Designing a nanobody against a Steinernema autophagy-related protein

The target was an autophagy-related protein from the nematode Steinernema, possibly a single domain of it. The binder was a 113-residue nanobody.

Target sequence: MLGPYPKRAMYKKSFQESRNFADRRVQFQRVQQSNPDKVPVIIERYAGETALPEMDSCQFLVHADTTLSQLIYLVRVRLQLTPSQALMLYVNNAMVSSSTTIRRVQRDFANEDGFVYITYASQSAFG

Starting nanobody: DVQLQASGGGSVQAGGSLRLSCVASQNVLSFPSMGWYRQVPGSQRERVALIMGGISNAAGSVEGRFTISRDNAKNSIYLQMNNLKPEDSAVYYCRADRSRPYWGQGTQVTVSS

Predicted starting complex, target first:
Amino acid sequence: MLGPYPKRAMYKKSFQESRNFADRRVQFQRVQQSNPDKVPVIIERYAGETALPEMDSCQFLVHADTTLSQLIYLVRVRLQLTPSQALMLYVNNAMVSSSTTIRRVQRDFANEDGFVYITYASQSAFG
Amino acid sequence: DVQLQASGGGSVQAGGSLRLSCVASQNVLSFPSMGWYRQVPGSQRERVALIMGGISNAAGSVEGRFTISRDNAKNSIYLQMNNLKPEDSAVYYCRADRSRPYWGQGTQVTVSS
Repeated sequence: MLGPYPKRAMYKKSFQESRNFADRRVQFQRVQQSNPDKVPVIIERYAGETALPEMDSCQFLVHADTTLSQLIYLVRVRLQLTPSQALMLYVNNAMVSSSTTIRRVQRDFANEDGFVYITYASQSAFG
Repeated sequence: DVQLQASGGGSVQAGGSLRLSCVASQNVLSFPSMGWYRQVPGSQRERVALIMGGISNAAGSVEGRFTISRDNAKNSIYLQMNNLKPEDSAVYYCRADRSRPYWGQGTQVTVSS
């Protein structure tokens, strides 16, 4: 049995869906040049997520030495989550060790446009 | 006692840029978060950008155009405002959070078409 579907008419396009590659590349280069000690990161809610709030913006600058475990904590604070609310982060739809720094994530997993793409969800979302 | 001094406002043509500064009377690292807010008369204050620990982020209404930064040596945060639009006209306030919120006095930004 399926409950009521989410309101599809107000579907918000993702960062990649709303911007072409050339524009994303130019934006990345400008931001990175201005912020050499930080990593430009796109953080978005998993499209199927129903329990966690959505943020009104997705573009973050993350200090390069920040680990994924530290990022999880900071995203929890940004979303004002209670201790009982679960939060998982996925880099390119896959889990990465929480001890990995965002600098290493950028080196190993950045998109061709330069951005690191992270999705958050309250439970296992990707296969 | 925490004092925040905001400056850098002024008048600019649409499409222009401004850089706001906020100097704190105490070490900026002592605040878990700092940010910029703006207010148009008759409306509530709107968060524009936040810097918290190792992350920073601008609000959706100004995403891609505004960037918050922090300079620990100068005990300051900044707001770089690019591609300004008339709807960005407001009084801009810096805020620092610790045991409670602390507010600066504000600086006026006026963008004309």

The site centered on a target strand, Gln59 to His63, with Asp56, Ser57 and Thr66 in flanking loops and Leu74, Val77 and Arg78 on a nearby helix. The nanobody met it mainly through CDR2. Residues are numbered sequentially along each chain, without an antibody numbering scheme.

All structures and binding effects here were computed, and experiments might show otherwise. Each step tested one binder mutation against the parent sequence, the best design up to that point.

Step 1. G54D placed an acid at the binder's Gly54, in CDR2, which shared a backbone hydrogen bond with the target's His63. With this mutation applied, predicted binding went down sharply. No reliable pose emerged, so the cause is uncertain, but a carboxylate may have been costly to shield from water here.

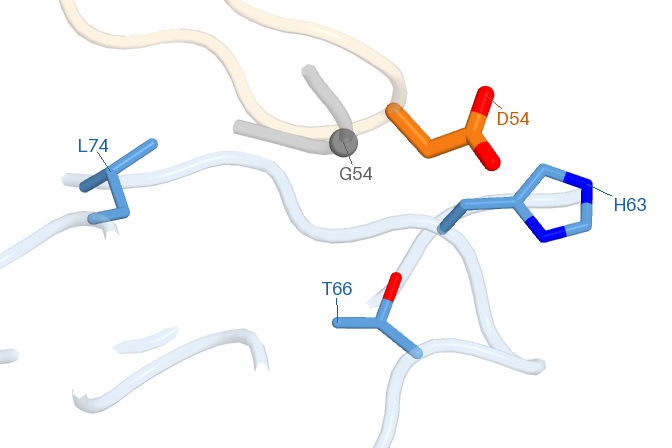
G54D beside the target's His63, Thr66 and Leu74, with the old residue in gray, the new one in orange and the target's residues in blue. Throughout, dashed lines are the polar contacts of just the one model drawn; the description keeps to bonds found in a majority of the models.

Step 2. S56G removed the side chain of the binder's Ser56, whose backbone hydrogen-bonded to that of the target's Leu61. The predicted outcome was a large loss of affinity, with no dependable placement of the binder. Glycine can make the same backbone bond, but its flexibility may have loosened this stretch of CDR2.

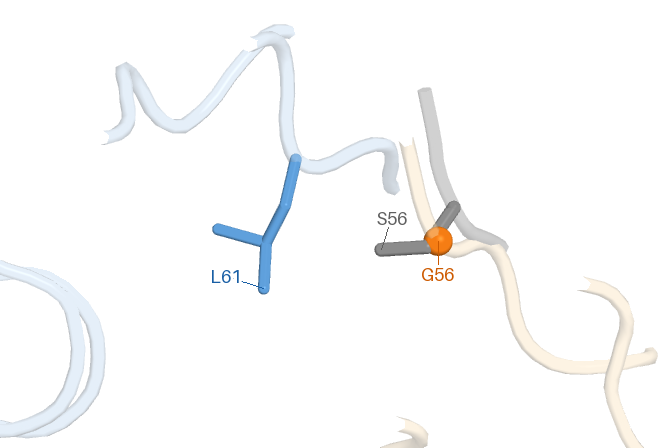
S56G, overlaid on the parent's pose, near the target's Leu61.

Step 3. N57Q lengthened the binder's Asn57, in CDR2, which lay against the target's Phe60 and hydrogen-bonded to its Ser57, Arg78 and Gln59 backbone. With glutamine included, the binder was predicted to underperform the parent sequence by far. Its pose was uncertain. The extra methylene probably carried the amide past its partners.

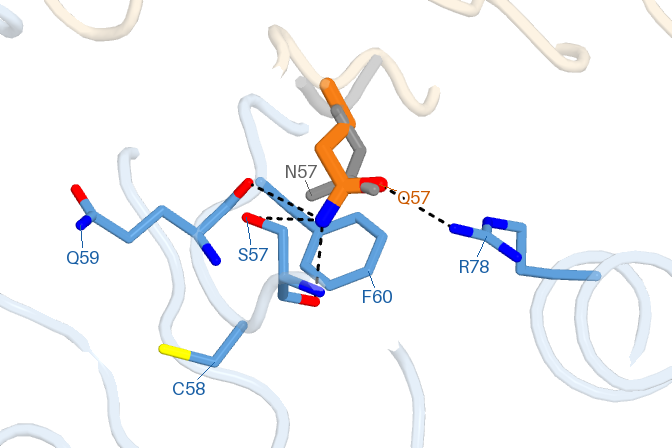
N57Q with the target's Ser57, Gln59, Phe60 and Arg78.

Step 4. G54T put a small, branched alcohol at the binder's Gly54, which met the target's His63 only through the backbone. When it was modeled, the complex was stabilized. Threonine kept the backbone bond, packed against His63 and added a hydrogen bond to the target's Thr66. These additions likely explained the gain, and G54T entered the parent sequence.

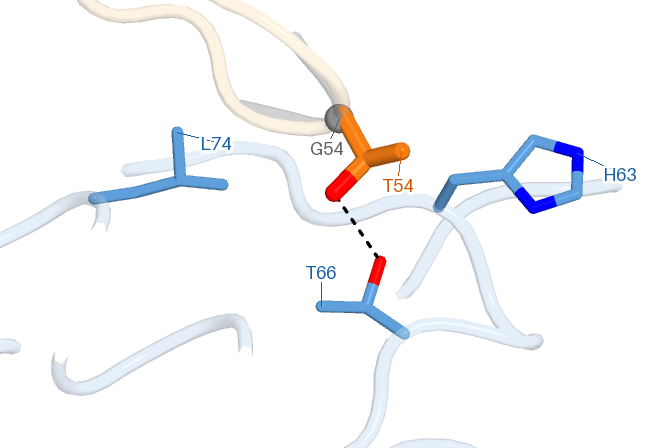
G54T with the target's His63, Thr66 and Leu74.

Step 5. N57D exchanged the amide of the binder's Asn57, a partner of the target's Ser57, Gln59, Phe60 and Arg78, for a carboxylate. Once it was applied, predicted binding fell steeply and no credible pose remained. A salt bridge to Arg78 might have seemed plausible, but the aspartate side chain cannot donate a hydrogen bond, which may have mattered more.

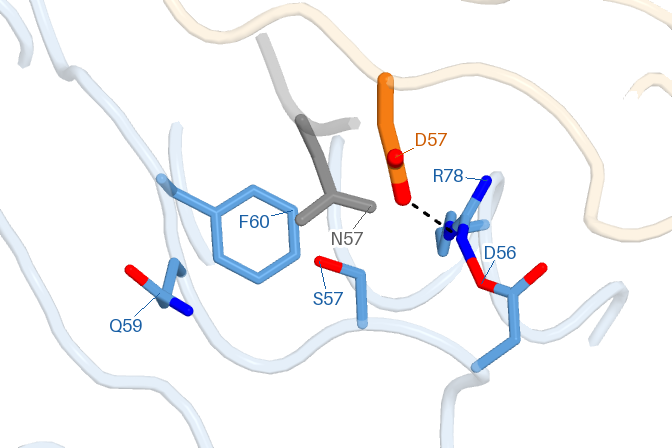
N57D among the target's Asp56, Ser57, Gln59, Phe60 and Arg78.

Step 6. S56H set an imidazole ring on the binder's Ser56, the backbone partner of the target's Leu61. The prediction was a major loss of affinity, and the binder could not be placed with confidence. The parent's backbone contact did not explain this, though serine may have suited the local shape of CDR2.

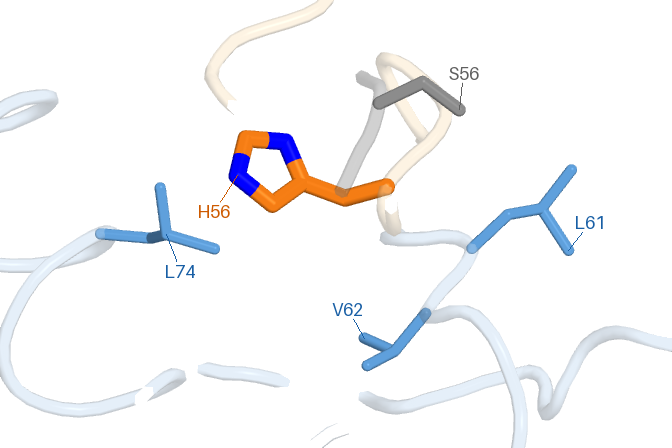
S56H, overlaid on the parent's pose, with the target's Leu61, Val62 and Leu74.

Step 7. M52L changed the binder's Met52, a CDR2 residue resting on Leu74, Val77 and Arg78 of the target helix. Carrying leucine, the binder was expected to outbind the parent sequence by a wide margin. Leucine touched the same residues, so the contacts alone did not account for the gain. Being less flexible than methionine, it may have fitted this greasy patch at a lower entropic cost. M52L joined G54T in the parent sequence.

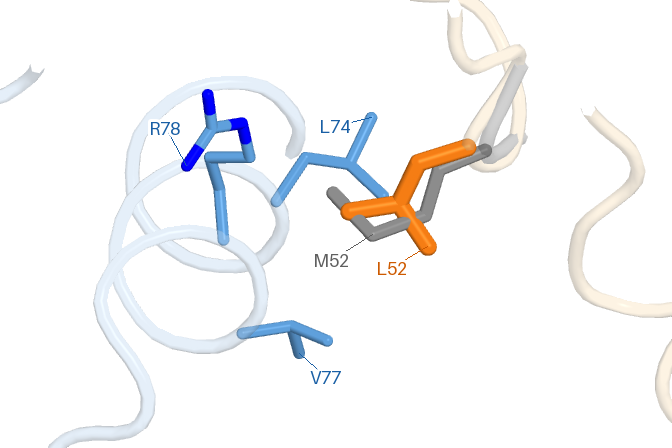
M52L against the target's Leu74, Val77 and Arg78.

Step 8. N57K introduced a long cation at the binder's Asn57, which in the updated parent retained just the hydrogen bond to the target's Ser57 and the packing on Phe60. In the model, the complex was strongly destabilized and had no well-defined pose. Lysine was probably too long, and the target's Arg78 may have repelled it.

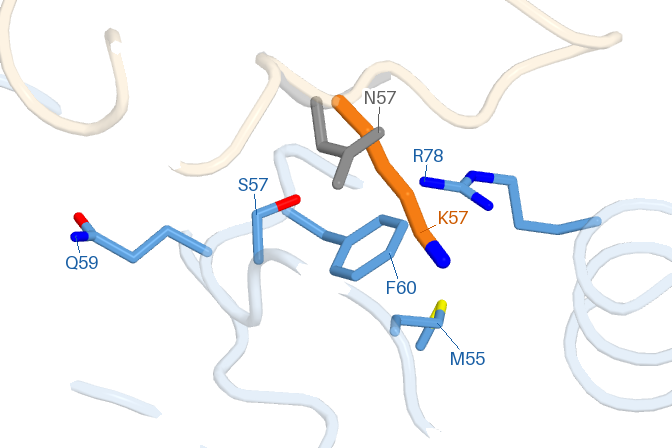
N57K, overlaid on the parent's pose, with the target's Met55, Ser57, Phe60 and Arg78.

Step 9. N57W put an indole at the binder's Asn57, next to the target's Ser57 and Phe60. With this mutation, computed binding dropped heavily. No trustworthy pose supported stacking on Phe60, and the ring was likely too bulky for the space asparagine had filled.

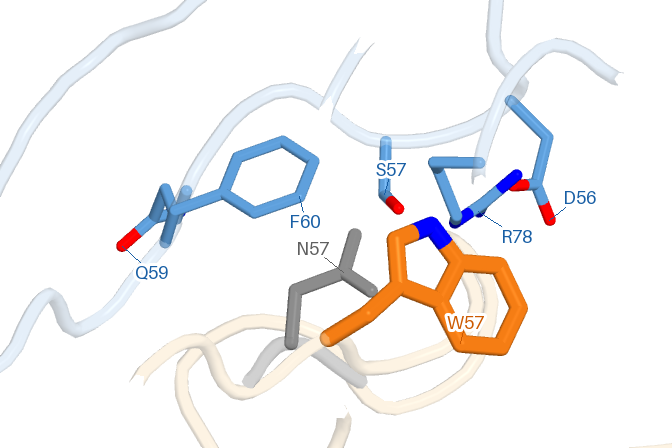
N57W, overlaid on the parent's pose, with the target's Ser57, Gln59, Phe60 and Arg78.

Step 10. L52R charged the position where the binder's Leu52 packed against the target's Leu74, Val77 and Arg78. The predicted result was a severe loss of affinity, with the binding mode unresolved. Arginine presumably suited neither the hydrophobic patch nor the like charge of Arg78.

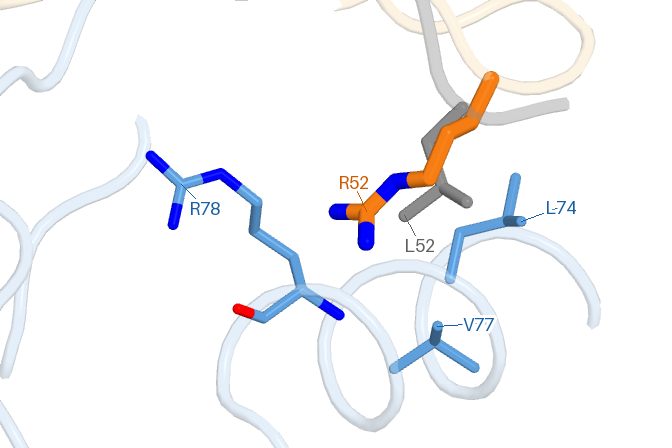
L52R, overlaid on the parent's pose, facing the target's Leu74, Val77 and Arg78.

Step 11. N57D was tested again, now alongside Leu52, with the binder's Asn57 contacting the target's Ser57 and Phe60. With aspartate included, the binder was predicted to fall far short of the parent sequence, again without a reliable pose. Because the two residues are nearly the same size, this pointed to a need for the neutral amide.

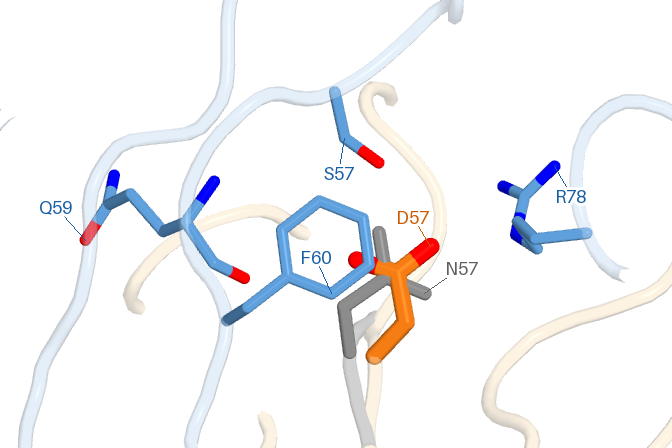
N57D, overlaid on the parent's pose, with the target's Ser57, Gln59, Phe60 and Arg78.

Step 12. S56Y kept a hydroxyl at the binder's Ser56, across from the backbone of the target's Leu61, but moved it onto an aromatic ring. When it was modeled, the complex was greatly destabilized and its geometry was doubtful. Together with glycine and histidine, tyrosine suggested that this position needed a side chain, but a small one.

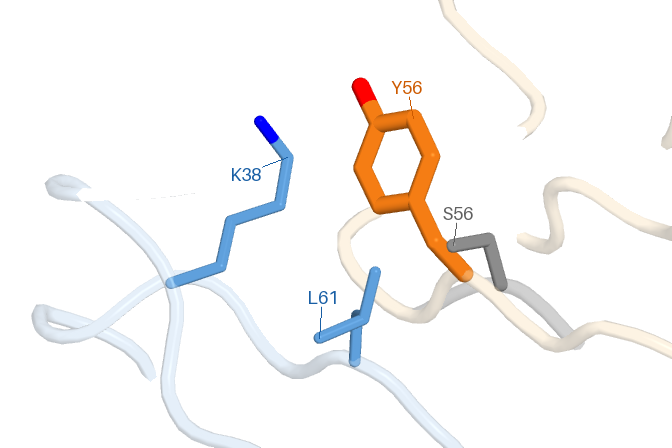
S56Y near the target's Lys38 and Leu61.

Step 13. I55T made the binder's Ile55 smaller and more polar where it nestled against the target's Phe60, Val62 and Leu74. On applying it, predicted binding went far down, and no convincing pose was found. Threonine preserved the branching but probably underfilled this hydrophobic pocket between strand and helix while burying a hydroxyl.

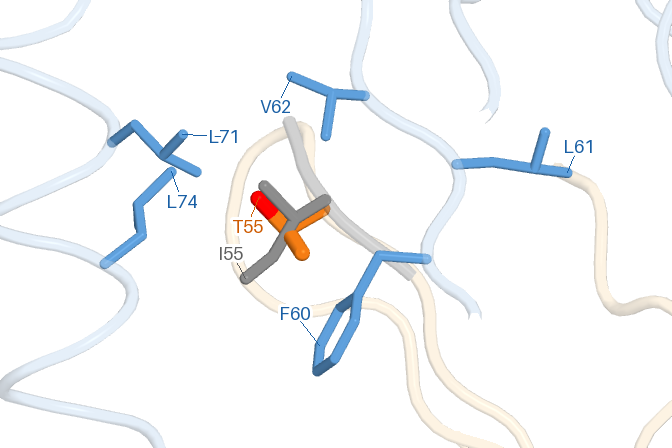
I55T, overlaid on the parent's pose, with the target's Phe60, Val62, Leu71 and Leu74.

Step 14. T54V swapped a hydroxyl for a methyl on the binder's Thr54, which contacted the target's His63 and hydrogen-bonded to Thr66. The predicted outcome was a large loss of affinity, with no secure pose. Valine closely matches threonine in shape, so the hydroxyl was likely what made a branched residue favorable here.

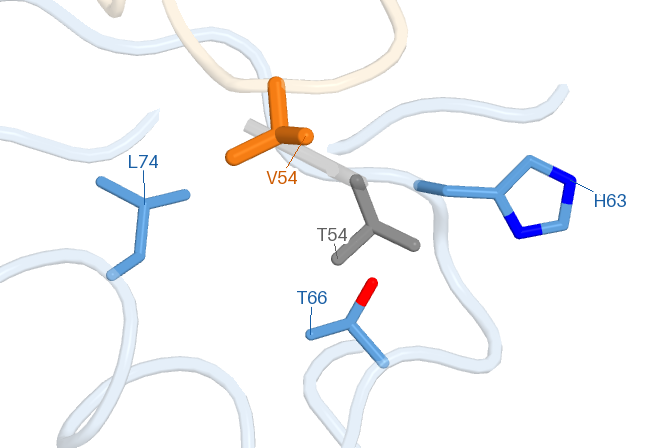
T54V with the target's His63, Thr66 and Leu74.

Step 15. A59I enlarged the binder's Ala59, a CDR2 residue that only grazed the target's Asp56 and Ser57. With isoleucine present, the binder was expected to trail the parent sequence badly, and its placement was uncertain. Such light contacts explained little, though added bulk might have pushed the neighboring binder residues away from this polar target loop.

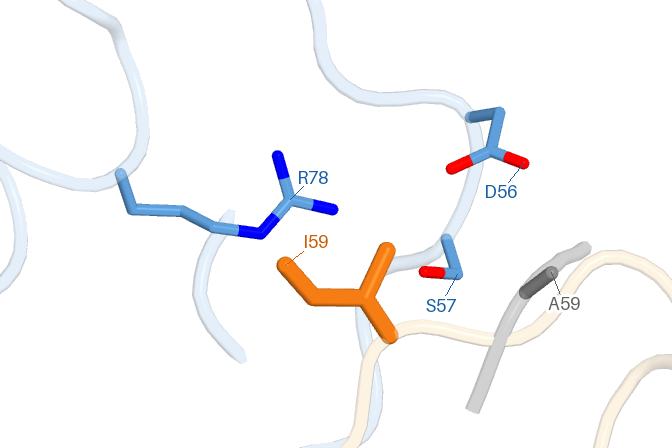
A59I, overlaid on the parent's pose, near the target's Asp56, Ser57 and Arg78.

Step 16. N57Y offered a phenol in place of the binder's Asn57, which bonded to the target's Ser57 and leaned on Phe60. The modeled complex was much less stable, with no clear binding mode. Tyrosine can both pack and hydrogen-bond, but its hydroxyl probably reached too far to replace the short amide.

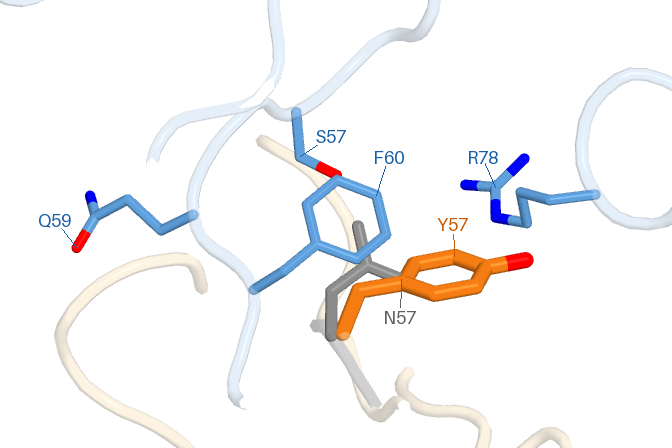
N57Y, overlaid on the parent's pose, with the target's Ser57, Gln59, Phe60 and Arg78.

Step 17. T54L placed a larger hydrocarbon at the binder's Thr54, partner of the target's His63 and Thr66. With it applied, computed binding declined sharply and the pose became unreliable. Like valine, leucine had no side-chain group to bond with Thr66, and its bulk may have added strain.

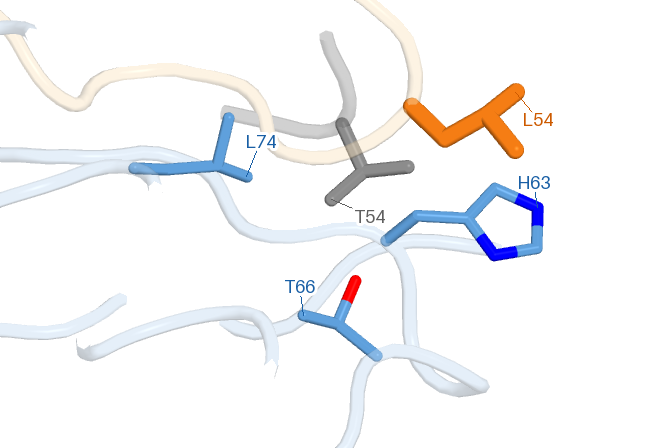
T54L, overlaid on the parent's pose, with the target's His63, Thr66 and Leu74.

Step 18. T54M substituted a long, flexible thioether for the binder's Thr54, beside the target's His63 and Thr66. The prediction was a large loss of affinity. Methionine kept the backbone bond to His63 and packed on both residues, but the hydrogen bond to Thr66 disappeared, as did one from the binder's Gly60 backbone to the target's Asp56. Packing apparently could not make up for these polar contacts.

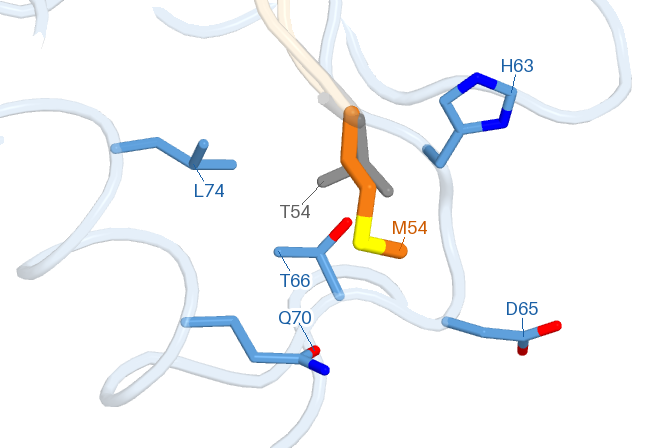
T54M with the target's His63, Asp65, Thr66, Gln70 and Leu74.

The best design was M52L/G54T, which had a confidently modeled interface and was predicted to bind far better than the starting nanobody.

Final sequence: DVQLQASGGGSVQAGGSLRLSCVASQNVLSFPSMGWYRQVPGSQRERVALILGTISNAAGSVEGRFTISRDNAKNSIYLQMNNLKPEDSAVYYCRADRSRPYWGQGTQVTVSS

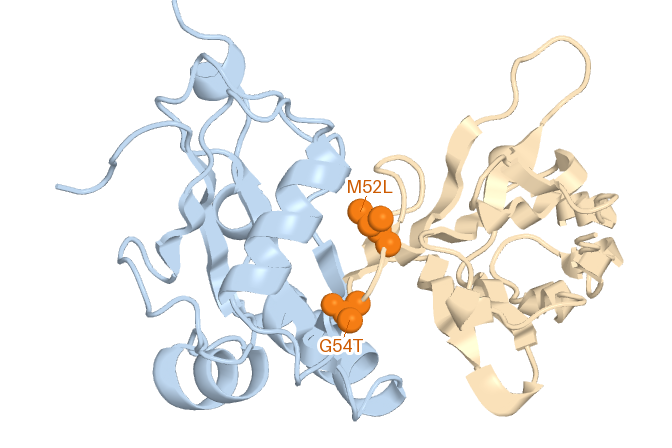
The whole final complex, with the target in pale blue, the binder in pale orange and the side chains changed by M52L/G54T as orange spheres.

For this target, the predictions favored a CDR2 that paired with the exposed strand, through backbone bonds from the binder's Thr54 and Ser56 to the target's His63 and Leu61. Beside that pairing, they favored aliphatic side chains: leucine at binder position 52 against the helix, and isoleucine at 55 against the target's Phe60, Val62 and Leu74. They also favored small, neutral polar residues: threonine at binder position 54 to reach the target's Thr66, serine at 56, and asparagine at 57 to meet the target's Ser57 and Phe60. The binder's Ala58, Gly60 and Glu63 added hydrogen bonds along the target's Asp56 to Gln59, but were never varied.

The predictions disfavored charge at binder positions 52, 54 and 57, a smaller polar residue at 55, and nonpolar replacements for threonine at 54. They likewise disfavored glycine or rings at 56, anything larger than asparagine at 57, and the bulk of isoleucine in place of alanine at 59.